# Mutating a minibinder against a YHS domain-containing protein

The target was a YHS domain-containing protein from Desulfobacterales, possibly one domain of it: MLNPSLKMKKRCLTGVLMLAWLTIATAPGIALDNINKSNHGVAIKGYDPVAYHTEGRPVKGKKEYSSKWNDAEWYFANEENRNMFAGNPERYAPQYGGYCARSLSTTGRPAGVDPETFRIIDGKLYLNWDAEAADRFEARAAENIKIADLNWEKLTRKR

The starting design was a 93-residue minibinder: NPDGPPTEEEKRDIQILKDDIEYFKNFKFKDVKTPEEFEQHKKIAEQKYDVAVILYQASENRKVKAKFAEQRNNFAKFLIKLHYRLEDIEAAQ

Backbone model:
Amino acid sequence: MLNPSLKMKKRCLTGVLMLAWLTIATAPGIALDNINKSNHGVAIKGYDPVAYHTEGRPVKGKKEYSSKWNDAEWYFANEENRNMFAGNPERYAPQYGGYCARSLSTTGRPAGVDPETFRIIDGKLYLNWDAEAADRFEARAAENIKIADLNWEKLTRKR
Amino acid sequence: NPDGPPTEEEKRDIQILKDDIEYFKNFKFKDVKTPEEFEQHKKIAEQKYDVAVILYQASENRKVKAKFAEQRNNFAKFLIKLHYRLEDIEAAQ
């Protein structure tokens, strides 16, 4: 078992790293959308966030069944799912804005997802980049969720 | 105009993507054998991720922004896989 403090003891600085330090220090916090959405504003590639919970599988939504929430357009497979989401979006929305849960639990940096790779853990929806990321996230779920929650709060608190 | 041709500055910024592609093509995760090597590559990838985000923010052209968003995701995936490698090294000890 790796000692977590050992992996944080050293900072390797190269010429490229020194330049990135300067740009990071002067840049505002990443202008990241609160929701993982396309350039056209559609959340999580148009997948229905309710269907993960009710049907236990990924289902693509349809534009005619949509709802706007948290500065994103959410698509649903049917009117019932849209109404369920509109009534309680936080219950059904993916954690971390629909960004990759594994990435938040390791690097603390938002990443894209494959909406086909999902996990429901304690009633909450987690999306990941691929099946291996999802498996590794779930394998130590309590620890990974704690870390990802802290990192997500840091990213969204400064907004 | 976000749907027009890229600016000259945006064209220069796209060259950064080509350098990043070269880094990915030549990288082998199996060559990371120590936590120190992990940290070195982690820092490089974190910096490249952050540059991609900055260039995304600075770009107006939708296609250019999409290229930088894609590169951001590529480095995020690279970082995830780098952590897989560290975990595998630790499990083998």

Binder helices 2 and 3 formed the initial interface. On helix 2, Glu46 and Asp50 made salt bridges with target Arg109, while Tyr49 lay against it. Helix 3 covered target Ser103, Thr106, Thr107, Ala111 and Trp129, and its Glu87 and Asp88 reached a pair of target arginines, Arg102 and Arg136.

All structures and outcomes here were computed, not measured in an assay. Each variant was made from, and compared with, the best design so far, called the template.

## Glu36 to Asp

Changing binder Glu36 to Asp left predicted affinity about the same. Neither acid made a lasting target contact from this helix 2 position, although the pose shifted. The starting design remained the template.

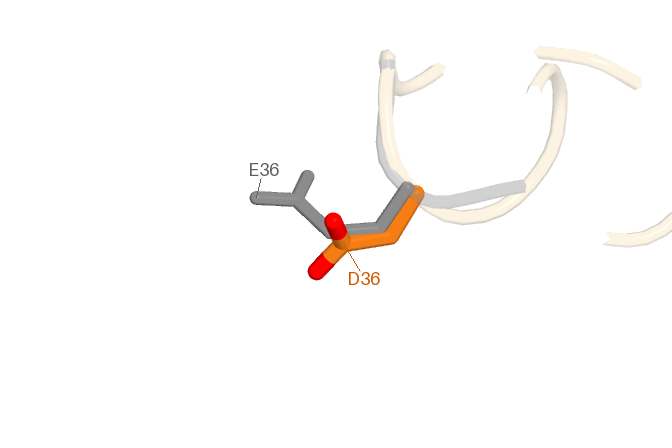
Glu36 to Asp, with the old binder overlaid on the new pose, the old side chain gray and the new orange; target residues, elsewhere blue, are too distant to appear. The close-ups each come from a single predicted structure, whose polar contacts are dashed; the text counts only contacts that most of the models share.

## Val53 to Ala

Mutating Val53 to Ala on helix 2 was predicted to be neutral and was not kept. Alanine gave up valine's contact with target Ile30, but the shifted binder gained hydrogen bonds to target Ala31 and Asn39, which may have compensated.

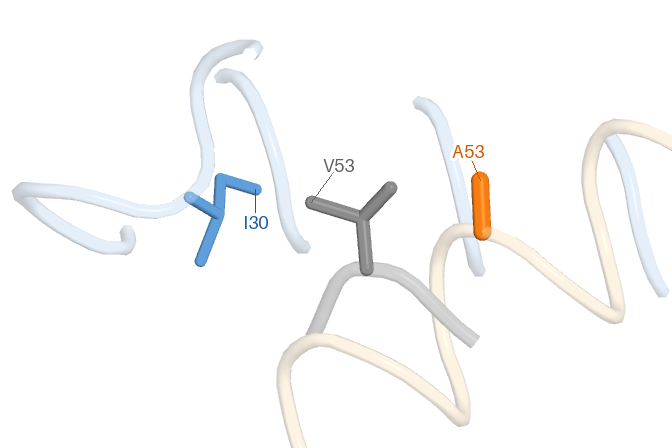
Val53 to Ala, with target Ile30.

## Lys77 to Met

Lys77 to Met, on helix 3, made no appreciable difference to predicted binding. Both side chains rested against target Trp129, suggesting that this contact did not need lysine's charge. The template stayed unchanged.

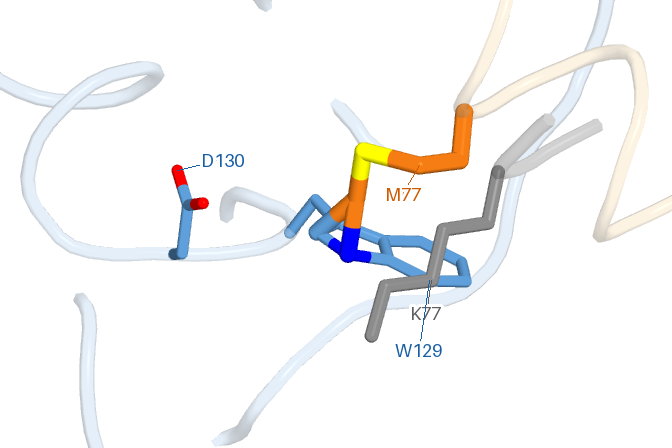
Lys77 to Met, with target Trp129 and Asp130.

## Lys77 to His and His83 to Tyr

Combining Lys77 to His with His83 to Tyr gave a predicted gain. His77 stayed against target Trp129 and added a hydrogen bond to it. Further along helix 3, the larger Tyr83 ring touched both target Thr106 and Thr107, where histidine had reached only Thr106. Binder Ile80 also met Trp129 in the shifted pose. Either mutation could have been responsible, and both entered the template.

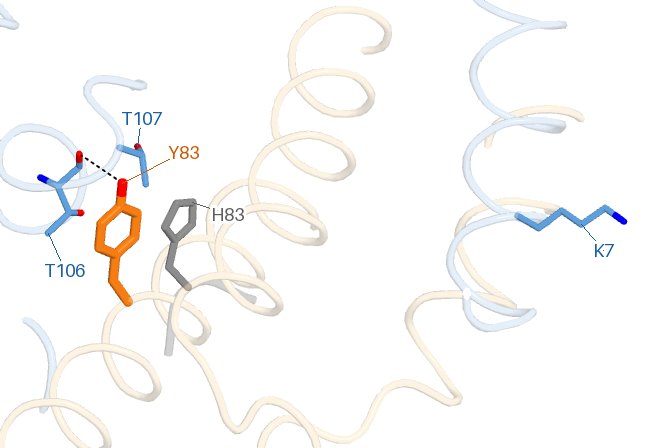
His83 to Tyr, with target Lys7, Thr106 and Thr107.

## Gln40 to Phe and Asn73 to Tyr

Together, Gln40 to Phe and Asn73 to Tyr were predicted to weaken binding. Position 40, on helix 2, had no stable target contact in either form. On helix 3, Asn73 had hydrogen-bonded to the backbone of target Gly112 and touched Trp129. Tyrosine bonded to target Asn36 instead and lay against Tyr99, Ala111, Gly112 and Trp129, while binder Ile80 lost Trp129. The added contacts may not have repaid the lost backbone bond, though neither mutation was tested alone. Both were dropped.

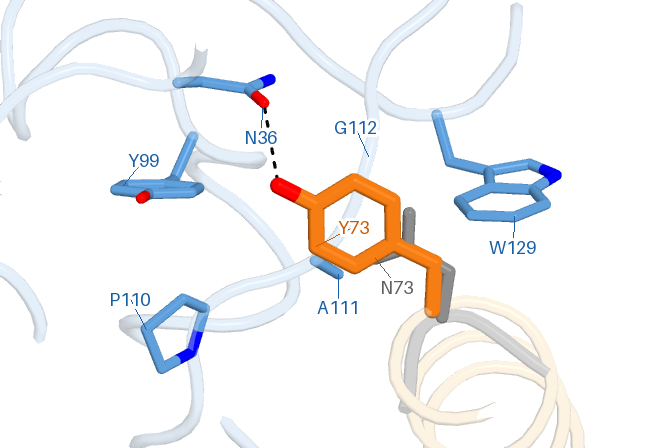
Asn73 to Tyr, among target Asn36, Tyr99, Ala111, Gly112 and Trp129.

## Ile44 to Thr and Tyr83 to Asn

Predicted affinity held level with Ile44 to Thr and Tyr83 to Asn, and neither was retained. Position 44, on helix 2, made no consistent contact before or after. Asn83 only grazed the two target threonines that tyrosine had covered. New contacts in the shifted pose, including a hydrogen bond from binder Tyr56 to target Asp33, may have offset this.

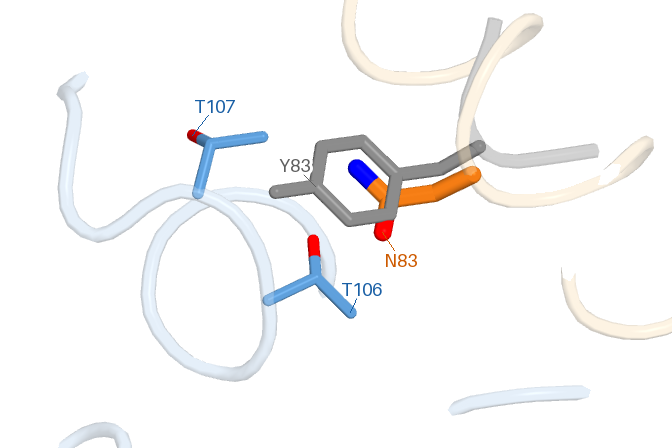
Tyr83 to Asn, with target Thr106 and Thr107.

## Ala76 to Leu

Ala76 to Leu, on helix 3, brought neither a predicted gain nor a loss. Alanine had touched only target Ala111, and leucine added Thr107 and Arg109. However, the pose moved, and binder Tyr49 and Asn73 lost their hydrogen bonds to the target backbone, possibly cancelling the extra packing. The template kept alanine.

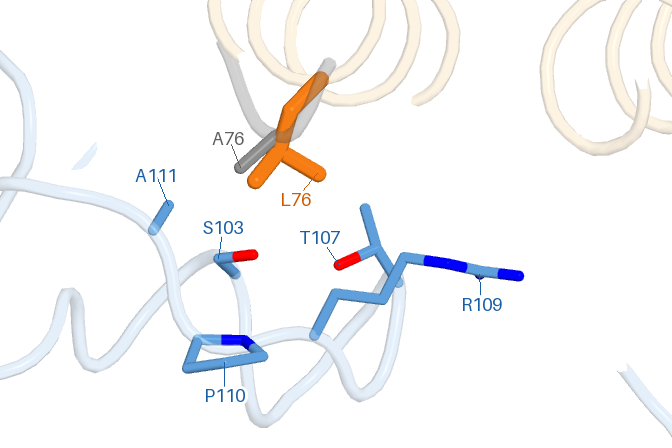
Ala76 to Leu, near target Thr107, Arg109 and Ala111.

## Asp13 to Tyr

Asp13 to Tyr was expected to enhance affinity. On helix 1, aspartate had found no regular partner, whereas tyrosine settled against target Leu19, a nonpolar side chain better suited to a ring than to a charge. Binder Glu46 also gained a hydrogen bond to target Thr107, and binder Gln57 met target Ala31. This variant became the template.

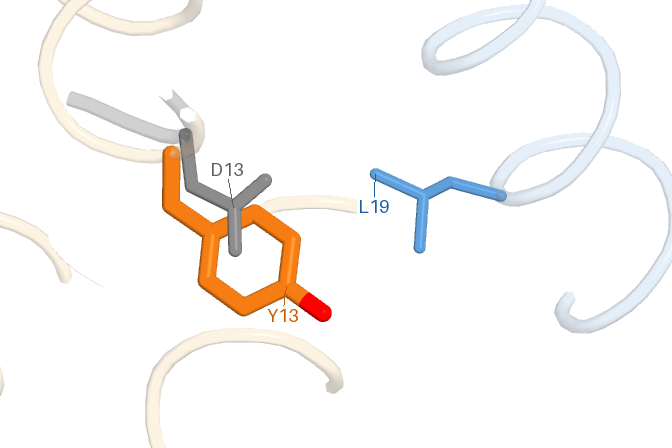
Asp13 to Tyr, with target Leu19.

## Ile80 to Gly

Ile80 to Gly produced a large predicted loss and was discarded. From helix 3, isoleucine had packed against target Ser103 and Trp129; glycine merely brushed Thr107 and Trp129. The pose shifted, and binder Asn73 also lost contact with Trp129. Removing the side chain probably left a hollow in the interface, and glycine may also have loosened the helix.

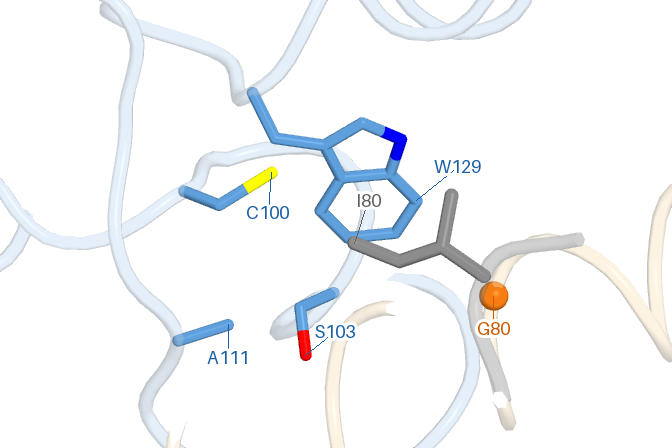
Ile80 to Gly, with target Cys100, Ser103, Ala111 and Trp129.

## Arg72 to Met and Tyr84 to Asp

Predicted affinity was higher with Arg72 to Met and Tyr84 to Asp, both on helix 3. Position 72 touched target Leu32 either way. Tyr84 had lain against target Glu132, Ala133 and Arg136, hydrogen-bonding to Asp130 and the Ala133 backbone. Asp84 instead formed salt bridges with target Arg102 and Arg136, and its backbone hydrogen-bonded to Arg136.

This charge pairing plausibly outweighed repulsion from nearby Glu132 and the loss of some contacts, including that between binder Ile80 and target Trp129. The methionine's share could not be separated, and both mutations were carried forward.

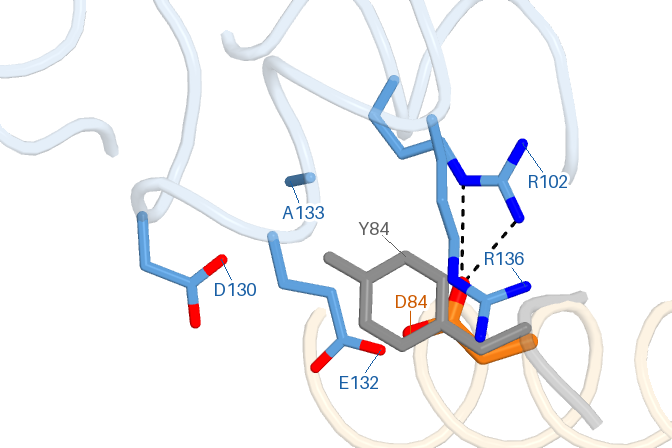
Tyr84 to Asp, with target Arg102, Asp130, Glu132, Ala133 and Arg136.

## Asp19 to Arg and Glu87 to Asp

Pairing Asp19 to Arg with Glu87 to Asp left predicted binding essentially unchanged. Position 19, on helix 1, engaged no target residue steadily with either charge. At 87, the shorter acid kept the salt bridges to target Arg102 and Arg136, so either length seemed adequate. Neither mutation was adopted.

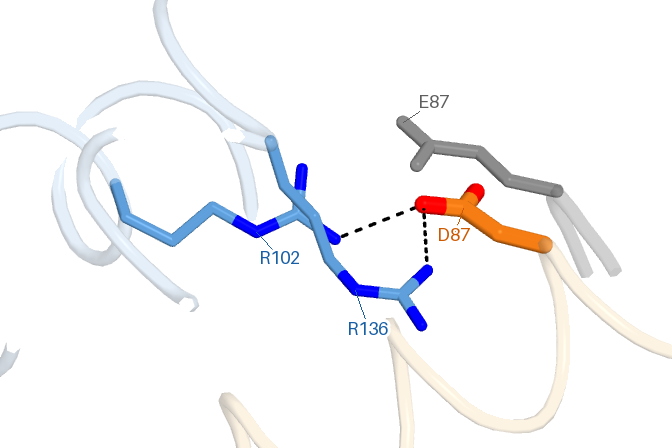
Glu87 to Asp, with target Arg102 and Arg136.

## His77 to Val and Asp88 to Glu

The variant carrying His77 to Val and Asp88 to Glu was predicted to diminish binding. Valine still touched target Trp129, but its side chain could not hydrogen-bond to it. Glu88 preserved the salt bridge with target Arg136, although binder Asp84 lost its backbone bond to that arginine. Either missing hydrogen bond might have contributed, and the template stood.

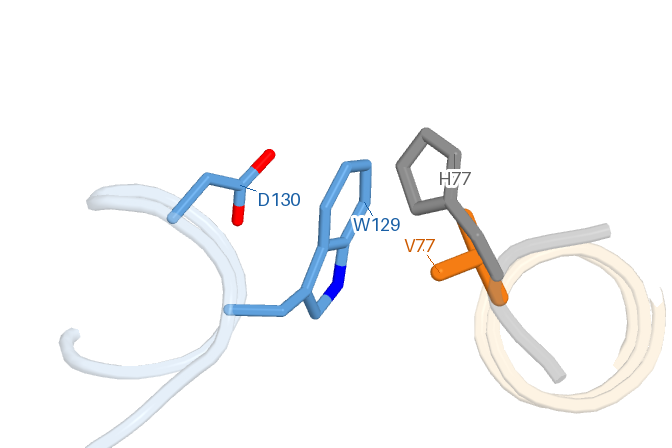
His77 to Val, with target Trp129 and Asp130.

## Asn74 to Glu and Ala76 to Leu

Asn74 to Glu with Ala76 to Leu was predicted to boost binding, and both helix 3 mutations joined the template. Position 74 had no persistent target contact as either residue. Leucine kept alanine's contact with target Ala111 and added Arg109. The pose shifted, costing binder Asp50 its salt bridge, Tyr49 its bond to the target backbone and Met72 its contact with target Leu32.

Leucine alone had been neutral in an earlier template, so the gain may have depended on Glu74 or on the intervening mutations. The contacts did not clearly explain it.

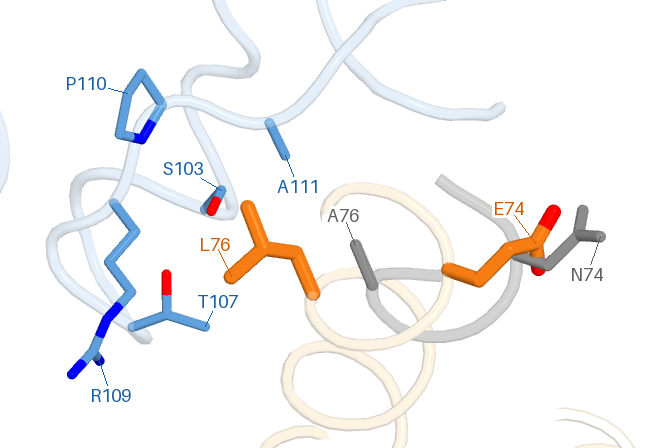
Ala76 to Leu and Asn74 to Glu, with target Ser103, Thr107, Arg109, Pro110 and Ala111.

## Tyr13 to His and Asp88 to Glu

Tyr13 to His plus Asp88 to Glu had little effect on predicted affinity and was set aside. Histidine lost the contact with target Leu19, while Glu88 maintained the bridge to target Arg136. The Leu19 contact therefore seemed dispensable in this setting. The tolerance of Glu88 also pointed to Val77 as the likelier cause of the earlier predicted loss.

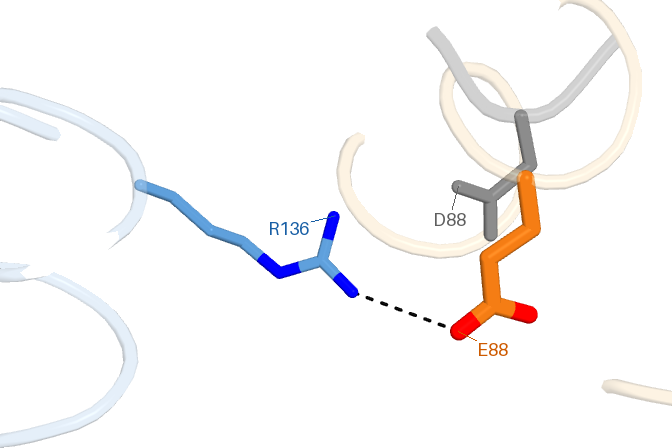
Asp88 to Glu, with target Arg136.

## Phe24 to Tyr and Gln47 to Asn

With Phe24 to Tyr and Gln47 to Asn, predicted binding was comparable to the template's. Neither ring at position 24, on helix 1, held a target contact. On helix 2, Gln47 no longer had a stable partner, and asparagine only skimmed target Thr23. Neither mutation was kept.

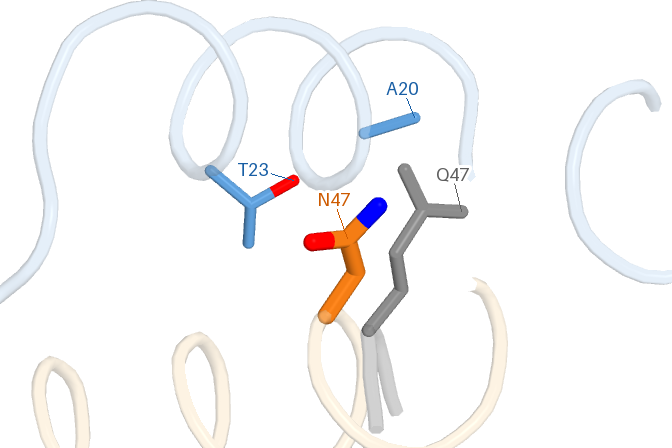
Gln47 to Asn, with target Ala20 and Thr23.

## Phe24 to Leu

No clear change in affinity was predicted for Phe24 to Leu. Like phenylalanine, leucine made no sustained target contact, though the pose shifted and binder Ile54 parted from target Thr23. The template retained phenylalanine.

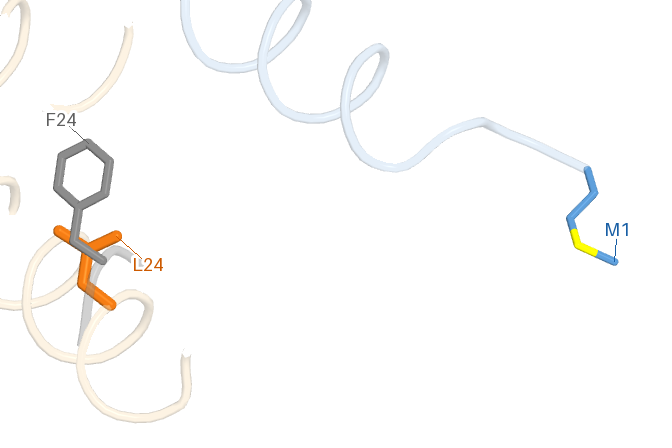
Phe24 to Leu, with target Met1.

## The final design

The best design combined Asp13 to Tyr, Arg72 to Met, Asn74 to Glu, Ala76 to Leu, Lys77 to His, His83 to Tyr and Tyr84 to Asp. Its predicted affinity was far higher than the starting design's, and its interface was modelled with confidence.

Final sequence: NPDGPPTEEEKRYIQILKDDIEYFKNFKFKDVKTPEEFEQHKKIAEQKYDVAVILYQASENRKVKAKFAEQMNEFLHFLIKLYDRLEDIEAAQ

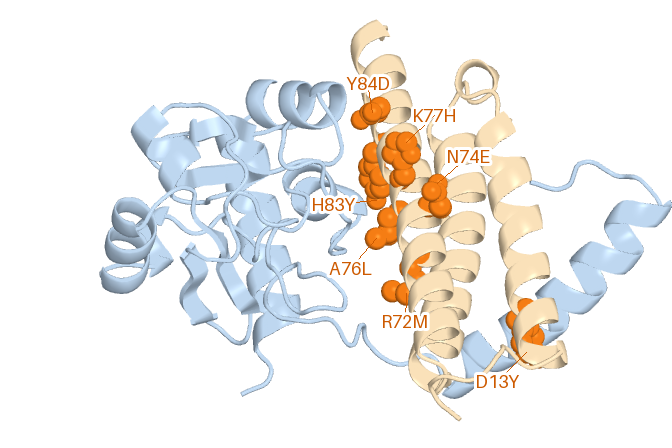
The final complex, with the target pale blue, the binder pale orange and side chains that differ from the start as orange spheres.

## What this target wants from a binder

The predictions favored an interface carried mainly by binder helix 3. Acids at 84, 87 and 88 matched the target's Arg102 and Arg136 patch, with either Asp or Glu apparently acceptable at the last two. Nonpolar bulk suited position 80, against target Ser103, and hydrogen-bonding side chains suited 73 and 77: Asn for the target's Gly112 backbone and His for its Trp129.

Binder Glu46, Tyr49 and Leu76 surrounded target Arg109, although leucine featured in a predicted gain only alongside Glu74. Tyrosines at 13 and 83 covered target Leu19 and the Thr106 and Thr107 pair respectively, but each could be replaced in a double variant without a predicted loss.

The predictions argued most strongly against glycine at 80. Less certainly, because the mutations came in pairs, they disfavored a bulky ring at 73 and valine in place of His77.